The binder covers a surface of the GyrI-like small molecule binding domain-containing protein from Methanobacterium that takes in the N-terminal strand, a loop with its adjoining strand, and the end of a helix near the C-terminus.

Target sequence: MSIEIGNRVFDGPHLLKDWDPLNFPSIYAILMKPDPKNEPESYQLLYICESSEFSELESGLDHPQYEYWFKEAGFKSNVYIGAHVMPNSTFEDRKLLKNALISMYEPVCNSQSNAP

Starting binder, a nanobody (VHH): QVQLQESGGGLVQPGGSLRLSCAASGRIFSSYSMSWFRQAPGKEREFVATAHWSSGRTFYADSVQGRFTVSRDNAKNTVYLQMNSLKPEDTAVYYCAIVNKRRISHGGQYWGQGTQVTVSS

In silico complex, binder last:
Amino acid sequence: MSIEIGNRVFDGPHLLKDWDPLNFPSIYAILMKPDPKNEPESYQLLYICESSEFSELESGLDHPQYEYWFKEAGFKSNVYIGAHVMPNSTFEDRKLLKNALISMYEPVCNSQSNAP
Amino acid sequence: QVQLQESGGGLVQPGGSLRLSCAASGRIFSSYSMSWFRQAPGKEREFVATAHWSSGRTFYADSVQGRFTVSRDNAKNTVYLQMNSLKPEDTAVYYCAIVNKRRISHGGQYWGQGTQVTVSS
């Protein structure tokens, strides 16, 4: 399963509660379904980050921003994650892609400026 | 169902200017953003600029900040990229893309076919 976000294809989306952090350099997209009953294949982007934000976490639910993602999504099983693996990327490569996606989508949880 | 057509590319000397257009056909929603990307030979497609349809907010890559200006004409469903002080490094195929920032689904983003910009003496 995959989803296209901007100029990249992301693996998933997967339920965050059932997802374990990767050990590859990646860009992660946090998503919700705005209308899970009537439009179960449509997502809204909540947050974009590069993989170092997950490097010390045992679960995606341990992320410092999780409570804001949950608040937007409304319930635990409506928080999703997509991953774009970039195995040969530098931090600066991932930062450029992250900033481009933030510019295109203005994800509500990135615009709060206090993201870790 | 949105179709995008870029135009305005060409050959220009360093220090010159070009204005690119991206005309959208089909229904445009307030939640859309329209972005410019560029791709030089042998490189990955890179972000250039975004304009948001409803708010009018704009964003620029650091490499073009102060030289490029994005604007829109809602009556024509068209976004423009004014490129000033052009450098050989700006040589690329320029693409426009539309995304719906509130809905990501199959067929939820659209890309144009590109227009060539060449900056050389």

Numbering is sequential along each chain and follows no antibody scheme. The binder's framework, CDR1 and CDR2 cradle the target's helix end at Ser103 and Met104, with CDR2 also reaching target Glu106. CDR3 lies across target Tyr105, Ile3, Ile5 and the stretch from Glu39 to Leu45. All structures and outcomes are computed rather than measured, with binding changes read from how a structure prediction model scores each variant's interface. Each variant is compared with the parent sequence, the best design so far, which changes only when a variant outscores it.

## Arg102 to Gly

Binder Arg102, in CDR3, only grazes target Pro34, Tyr43 and Gln44. Mutating it to Gly is predicted to impair binding. Gly102 stays near target Tyr43 and Gln44, while binder Phe47 and Phe59 lose some packing around the helix end. Since the arginine makes so little contact, the cost may come from glycine making the loop more flexible.

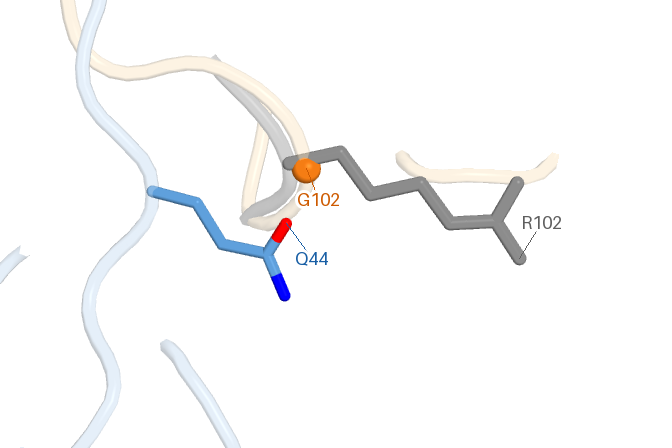
Binder Arg102 to Gly beside target Gln44, with the old side chain in gray, the new one in orange and the target in blue. Only one of the repeated predictions is pictured each time, with dashes for its possible hydrogen bonds; the text counts only contacts that most of the models share.

## His52 to Tyr and Asn100 to Asp

In the binder's CDR2, His52 hydrogen-bonds to the backbone of target Ser103 and rests against Glu106, while binder Asn100 just brushes target Tyr105. With both mutated, predicted affinity falls sharply. The model cannot place the binder reliably, so there are no new contacts to interpret. Tyrosine may be too large for the helix end, but either mutation could be responsible.

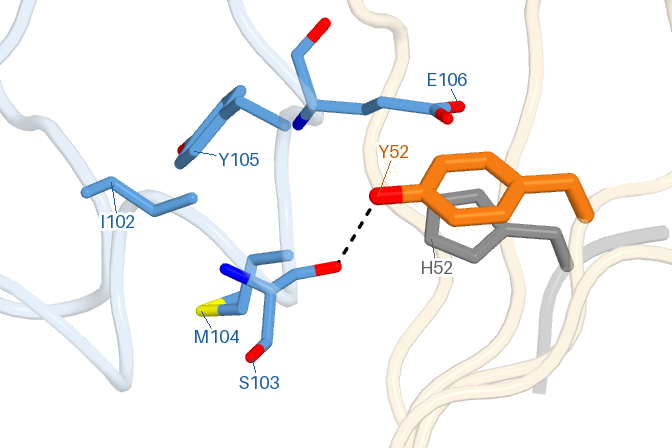
Binder His52 to Tyr, with target residues Ile102 through Glu106.

## Ser105 to Gly and His106 to Ser

Binder Ser105 lies against target Ser42, and its CDR3 neighbor His106 has no steady partner. The variant is superior by the score and becomes the parent sequence. Gly105 only skims target Glu41, but binder Ile104 gains packing against target Leu31 and Tyr43. The smaller residues may let CDR3 settle more closely, although their separate effects are unknown.

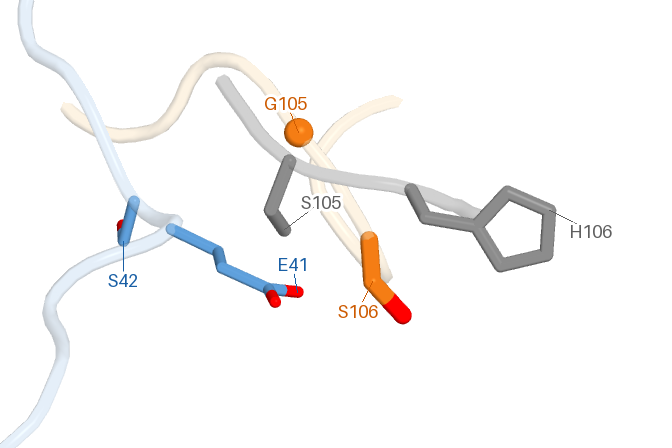
Binder Ser105 to Gly and His106 to Ser, near target Glu41 and Ser42.

## Phe29 to Ser and Arg102 to Tyr

Binder Phe29, in CDR1, makes no lasting contact, and binder Arg102 lightly touches target Tyr43 and Gln44. Predicted binding is improved, and both mutations are carried forward. Tyr102 makes the same light contacts, and binder Arg45 gains a backbone hydrogen bond with target Arg8. The contacts at the mutated sites do not explain the gain.

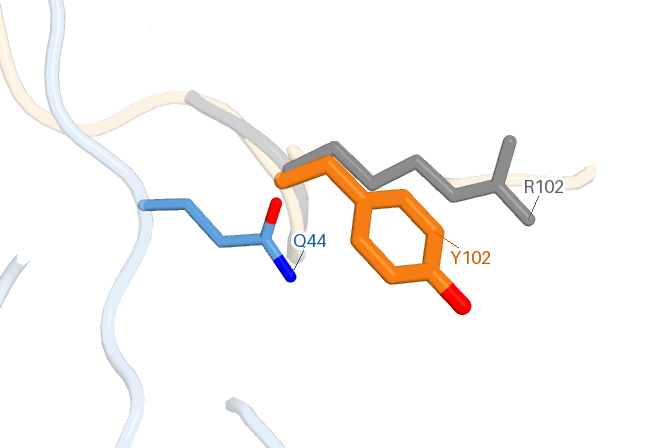
Binder Arg102 to Tyr, next to target Gln44.

## Ser33 to Met and Phe59 to Trp

Both binder positions face the helix: Ser33 in CDR1 hydrogen-bonds to the backbone of target Met104, and Phe59 in CDR2 leans on target Ser103. The pair is predicted to destabilize the complex greatly. Met33 trades the hydrogen bond for packing against target Met104 and Glu106, and Trp59 still meets target Ser103. Binder Ser35, Phe37 and Arg45 lose contacts, suggesting that the added bulk shifts the body of the nanobody.

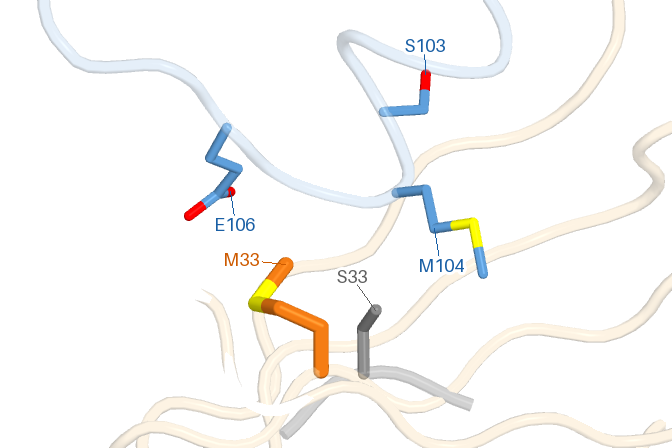
Binder Ser33 to Met, with target Ser103, Met104 and Glu106.

## Ser33 to Pro and Arg103 to Lys

Binder Ser33 bonds to the backbone of target Met104. Binder Arg103, in CDR3, forms a salt bridge with target Glu39 and a hydrogen bond with Ser42. This variant is far inferior by the score. Lys103 keeps only the salt bridge, and Pro33 cannot donate a hydrogen bond. Binder His52 also swaps its bond to the target backbone for one to Glu106. Proline may disturb the fit around the helix, though the lysine could share the blame.

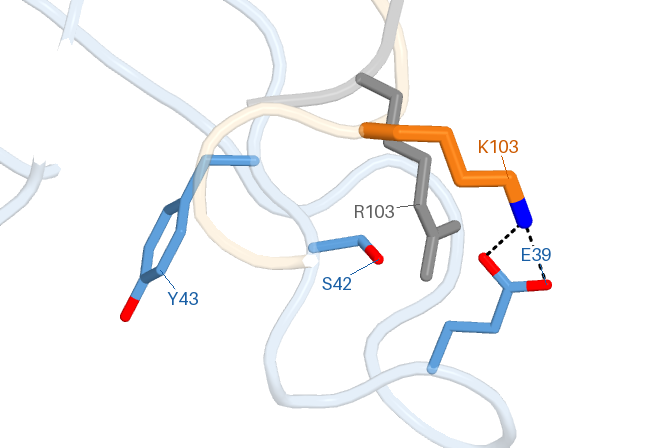
Binder Arg103 to Lys, with target Glu39, Ser42 and Tyr43.

## Phe59 to Thr and Lys101 to Ile

Binder Phe59 touches target Ser103, while binder Lys101, in CDR3, lies along target Tyr105 and forms a salt bridge with Glu106. Predicted binding is essentially unchanged, and neither mutation is kept. Thr59 hardly reaches target Ser103, and Ile101 retains the packing without the charge. The salt bridge therefore seems dispensable, unless the two mutations offset each other.

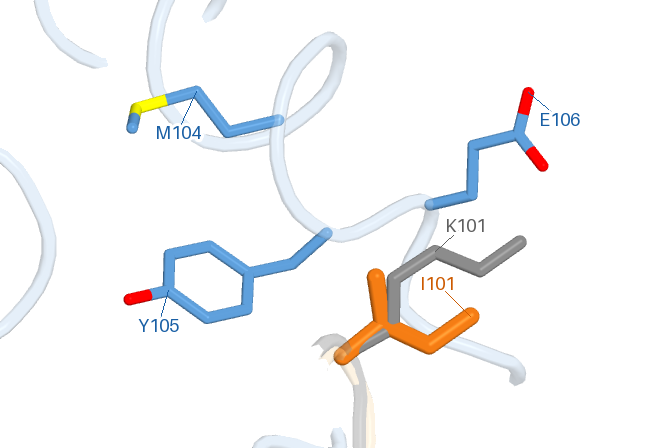
Binder Lys101 to Ile, with target Met104, Tyr105 and Glu106.

## Ile104 to Thr

Binder Ile104, in CDR3, sits in a hydrophobic patch formed by target Ile3, Ile5, Leu31, Tyr43, Leu45 and Tyr105, and its backbone hydrogen-bonds to that of Tyr43. With Thr here, predicted affinity falls. Thr104 keeps the backbone bond and adds another hydrogen bond to target Tyr43, but loses packing against Leu31, Tyr43 and Leu45. The extra polar bond apparently cannot repay the lost nonpolar contact.

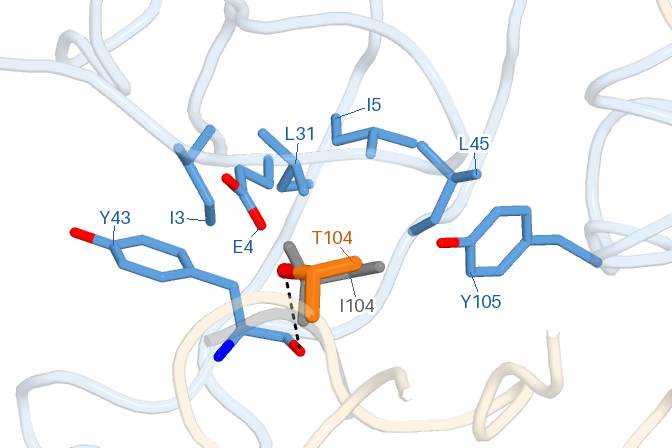
Binder Ile104 to Thr, among target Ile3, Ile5, Leu31, Tyr43, Leu45 and Tyr105.

## Lys101 to Gln and Ile104 to Val

Binder Lys101 contacts target Tyr105 and Glu106, and binder Ile104 fills the hydrophobic patch. Together these mutations are predicted to impair binding. Gln101 replaces the salt bridge with hydrogen bonds to target Glu106 and the Tyr105 backbone. Val104, one carbon smaller, no longer reaches target Leu45 or Tyr105. An underfilled patch is a plausible cause, but the valine is not tested alone.

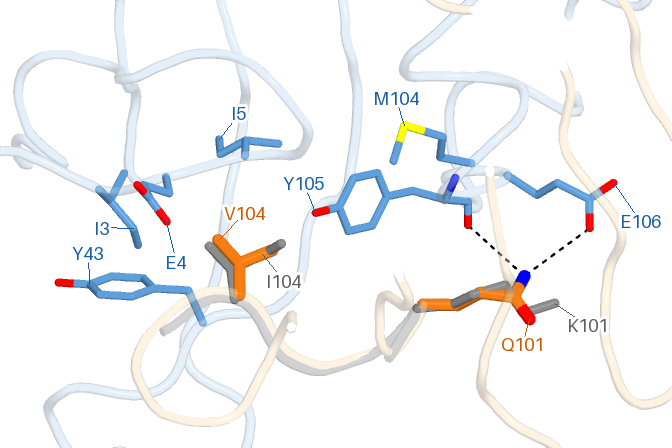
Binder Lys101 to Gln and Ile104 to Val, with target Ile3, Ile5, Tyr43, Tyr105 and Glu106.

## Phe59 to Leu and Ile104 to Leu

Leucine replaces both binder Phe59, which rests on target Ser103, and binder Ile104 in the hydrophobic patch. Predicted binding is reduced. Leu59 keeps its contact, while Leu104 holds most of the patch but loses target Leu31. Binder Arg45 also loses its bond with target Arg8. Both sites remain nonpolar, so shape probably matters at one or both.

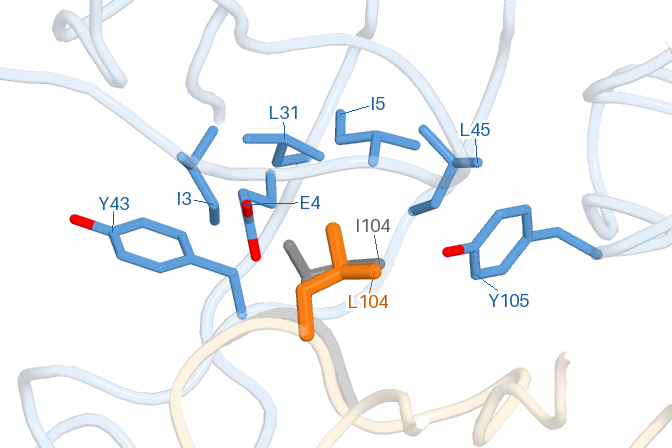
Binder Ile104 to Leu, among target Ile3, Ile5, Leu31, Tyr43, Leu45 and Tyr105.

## Ser33 to Ala

This mutation removes the hydroxyl through which binder Ser33 bonds to the backbone of target Met104. The variant is about level by the score, and the parent sequence stays. Ala33 only grazes target Met104, and binder Ser35 loses its packing there. Small size seems to matter more at position 33 than the hydrogen bond does.

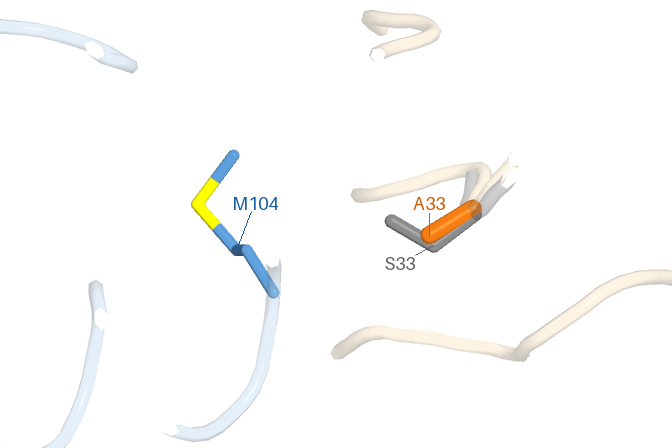
Binder Ser33 to Ala, beside target Met104.

## His52 to Gly and Arg103 to Thr

Binder His52 engages the target's Ser103 backbone and Glu106, and binder Arg103 bonds to target Glu39 and Ser42. Shortening both is predicted to impair binding severely. Gly52 and Thr103 make only faint contacts, and new ones from binder Thr50 and Phe59 to the helix do not compensate. The loss of polar bonds at two separate sites is the likely cause, with the share of each unknown.

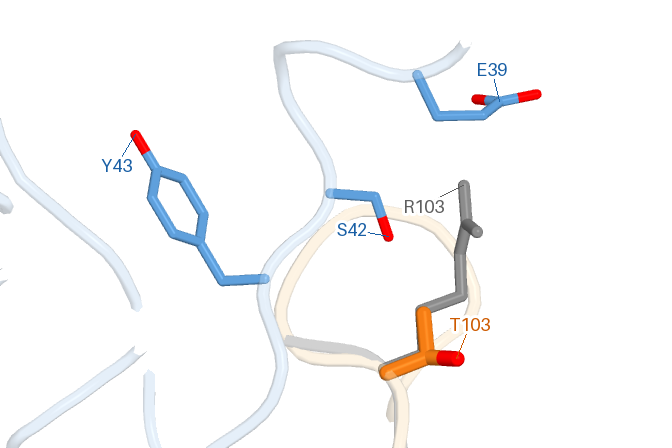
Binder Arg103 to Thr, with target Glu39, Ser42 and Tyr43.

## Ser33 to Ala and Phe59 to Leu

In the parent sequence, Ser33 bonds to target Met104 and Phe59 lies against target Ser103. The double variant is inferior by the score. Its contacts resemble those with Ala33 alone, and Leu59 still meets target Ser103. Because Ala33 alone is neutral, the comparison points to Leu59, at least in this pairing, though the contacts do not show why. Leu59 could thus also account for the earlier double-leucine result.

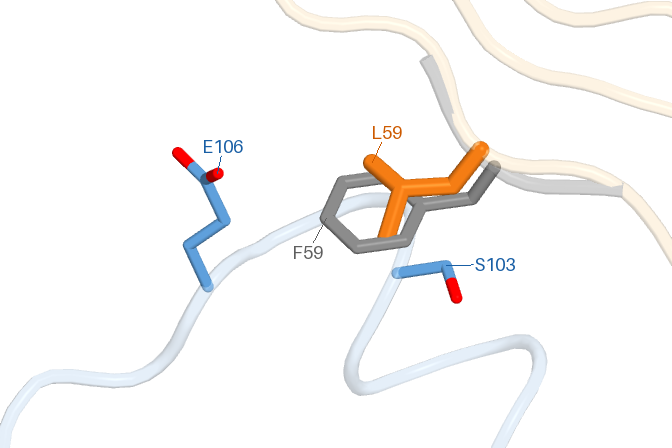
Binder Phe59 to Leu, with target Ser103 and Glu106.

## Lys101 to Tyr

Binder Lys101 runs along target Tyr105 and pairs its charge with Glu106. With Tyr in its place, predicted affinity rises, and the mutation joins the parent sequence. Tyr101 packs against target Tyr105 without the salt bridge. Binder Phe59, Ile104 and Ser106 gain contact with target Glu106, Gln44 and Glu41, respectively, while losses include the bond from binder Arg103 to target Ser42. An aromatic ring may suit target Tyr105 better than a flexible chain does.

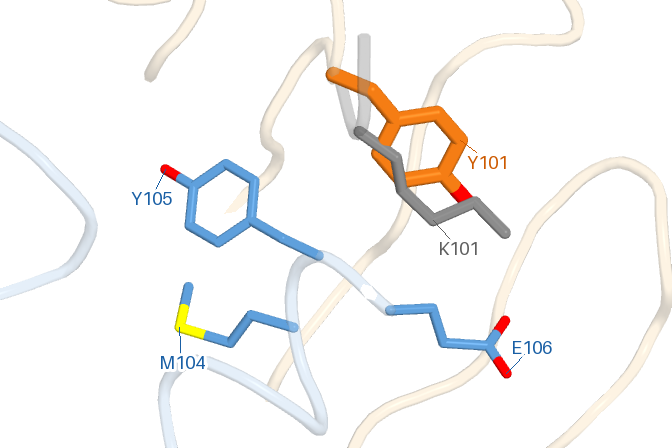
Binder Lys101 to Tyr, with target Met104, Tyr105 and Glu106.

## Thr50 to His

Binder Thr50, in CDR2, sits against target Ser103. His at this position is predicted to destabilize the complex strongly. No dependable binding arrangement emerges from the model. A likely explanation is that the imidazole ring needs more room than the helix leaves.

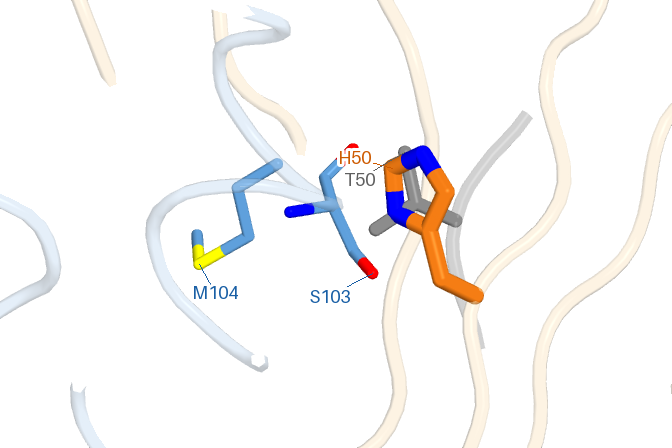
Binder Thr50 to His, facing target Ser103 and Met104.

## Arg103 to Tyr

In the current parent sequence, Arg103 only brushes target Glu39, Ser42 and Tyr43. Predicted binding is greatly reduced by the change to Tyr. The ring rests on target Ser42, while binder Tyr102 and Ile104 lose target Gln44 and binder Ser106 loses target Glu41. Arginine's sparse contacts do not explain so large an effect, but its charge may suit this acidic loop, or the ring may displace its CDR3 neighbors.

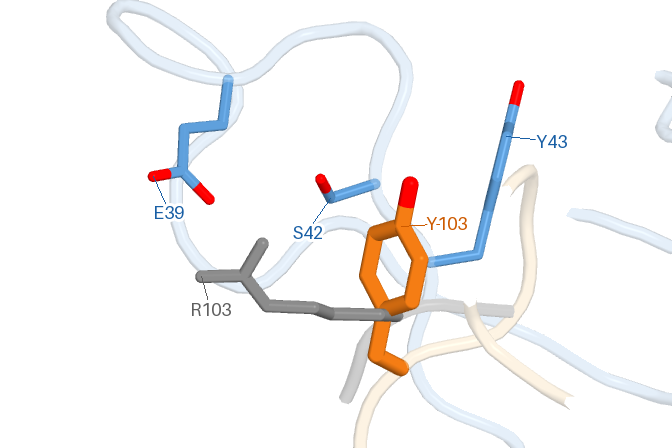
Binder Arg103 to Tyr, with target Glu39, Ser42 and Tyr43.

## Thr50 to Leu and Ser106 to Trp

Binder Thr50 touches target Ser103, and binder Ser106 now nestles against target Glu41 and Ser42, hydrogen-bonding to the latter. The variant is far inferior by the score, and the binder's placement becomes uncertain. Crowding at position 50 would agree with the His result, although the bulky tryptophan may also clash with the target loop.

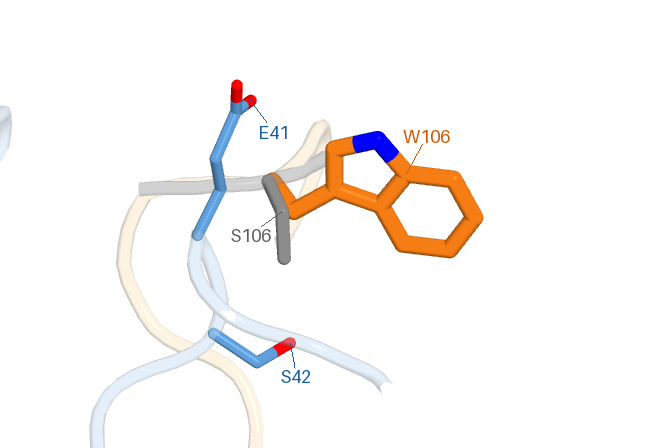
Binder Ser106 to Trp, near target Glu41 and Ser42.

## Val99 to Leu and Arg103 to Ile

Binder Val99, in CDR3, contacts target Tyr105, and binder Arg103 lies loosely by target Glu39, Ser42 and Tyr43. Predicted affinity falls steeply. Leu99 adds contact with target Met104, but Ile103 only skims target Tyr43, and binder Ser106 loses its packing with target Glu41 and its bond to Ser42. Removing the arginine is the likelier cause, given the other variants at 103, though Leu99 may contribute.

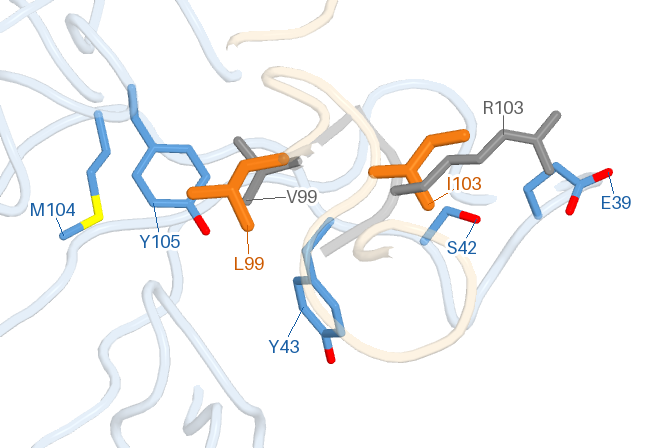
Binder Val99 to Leu and Arg103 to Ile, with target Glu39, Ser42, Tyr43, Met104 and Tyr105.

## The final design

The best design is the Lys101 to Tyr variant, which also carries Phe29 to Ser, Arg102 to Tyr, Ser105 to Gly and His106 to Ser. It is far superior to the start by the score, and its interface is predicted with confidence.

Final sequence: QVQLQESGGGLVQPGGSLRLSCAASGRISSSYSMSWFRQAPGKEREFVATAHWSSGRTFYADSVQGRFTVSRDNAKNTVYLQMNSLKPEDTAVYYCAIVNYYRIGSGGQYWGQGTQVTVSS

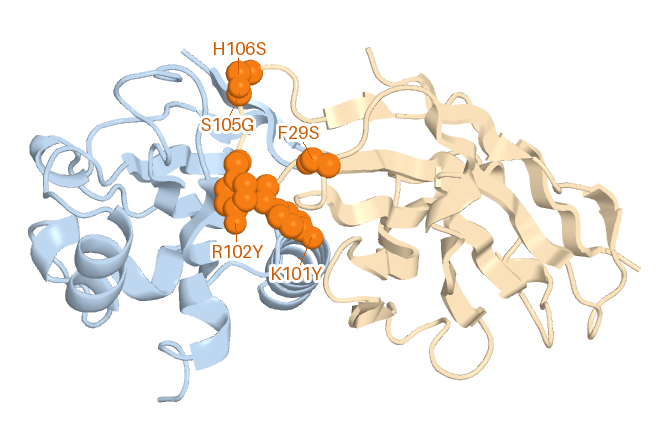
The whole final complex, with the target in pale blue, the binder in pale orange and side chains that differ from the start as orange spheres.

## What this target wants from a binder

The predictions favor a CDR3 built around binder Ile104, which covers the target's hydrophobic patch and pairs with the backbone of target Tyr43. Around it, they favor binder Tyr101 against target Tyr105, and Arg103 near the acidic loop. Binder Tyr102, which ends up against target Pro34 and Gln44, and the small Gly105 and Ser106 also belong to favored variants, though none is tested alone.

At the target's helix end, the predictions favor small binder residues at 33 (Ser or Ala) and 50 (Thr), along with keeping His52 and Phe59. Several unmutated binder residues also carry the modelled interface: Arg57 and Glu44 form salt bridges with target Glu106 and Arg8, respectively, while Phe37, Phe47, Gln109 and Trp111 meet the helix and the N-terminal segment.

On the binder, the predictions argue against bulk at 50 and probably 33, glycine at 102, a smaller polar residue at 104, and each tested replacement of Arg103.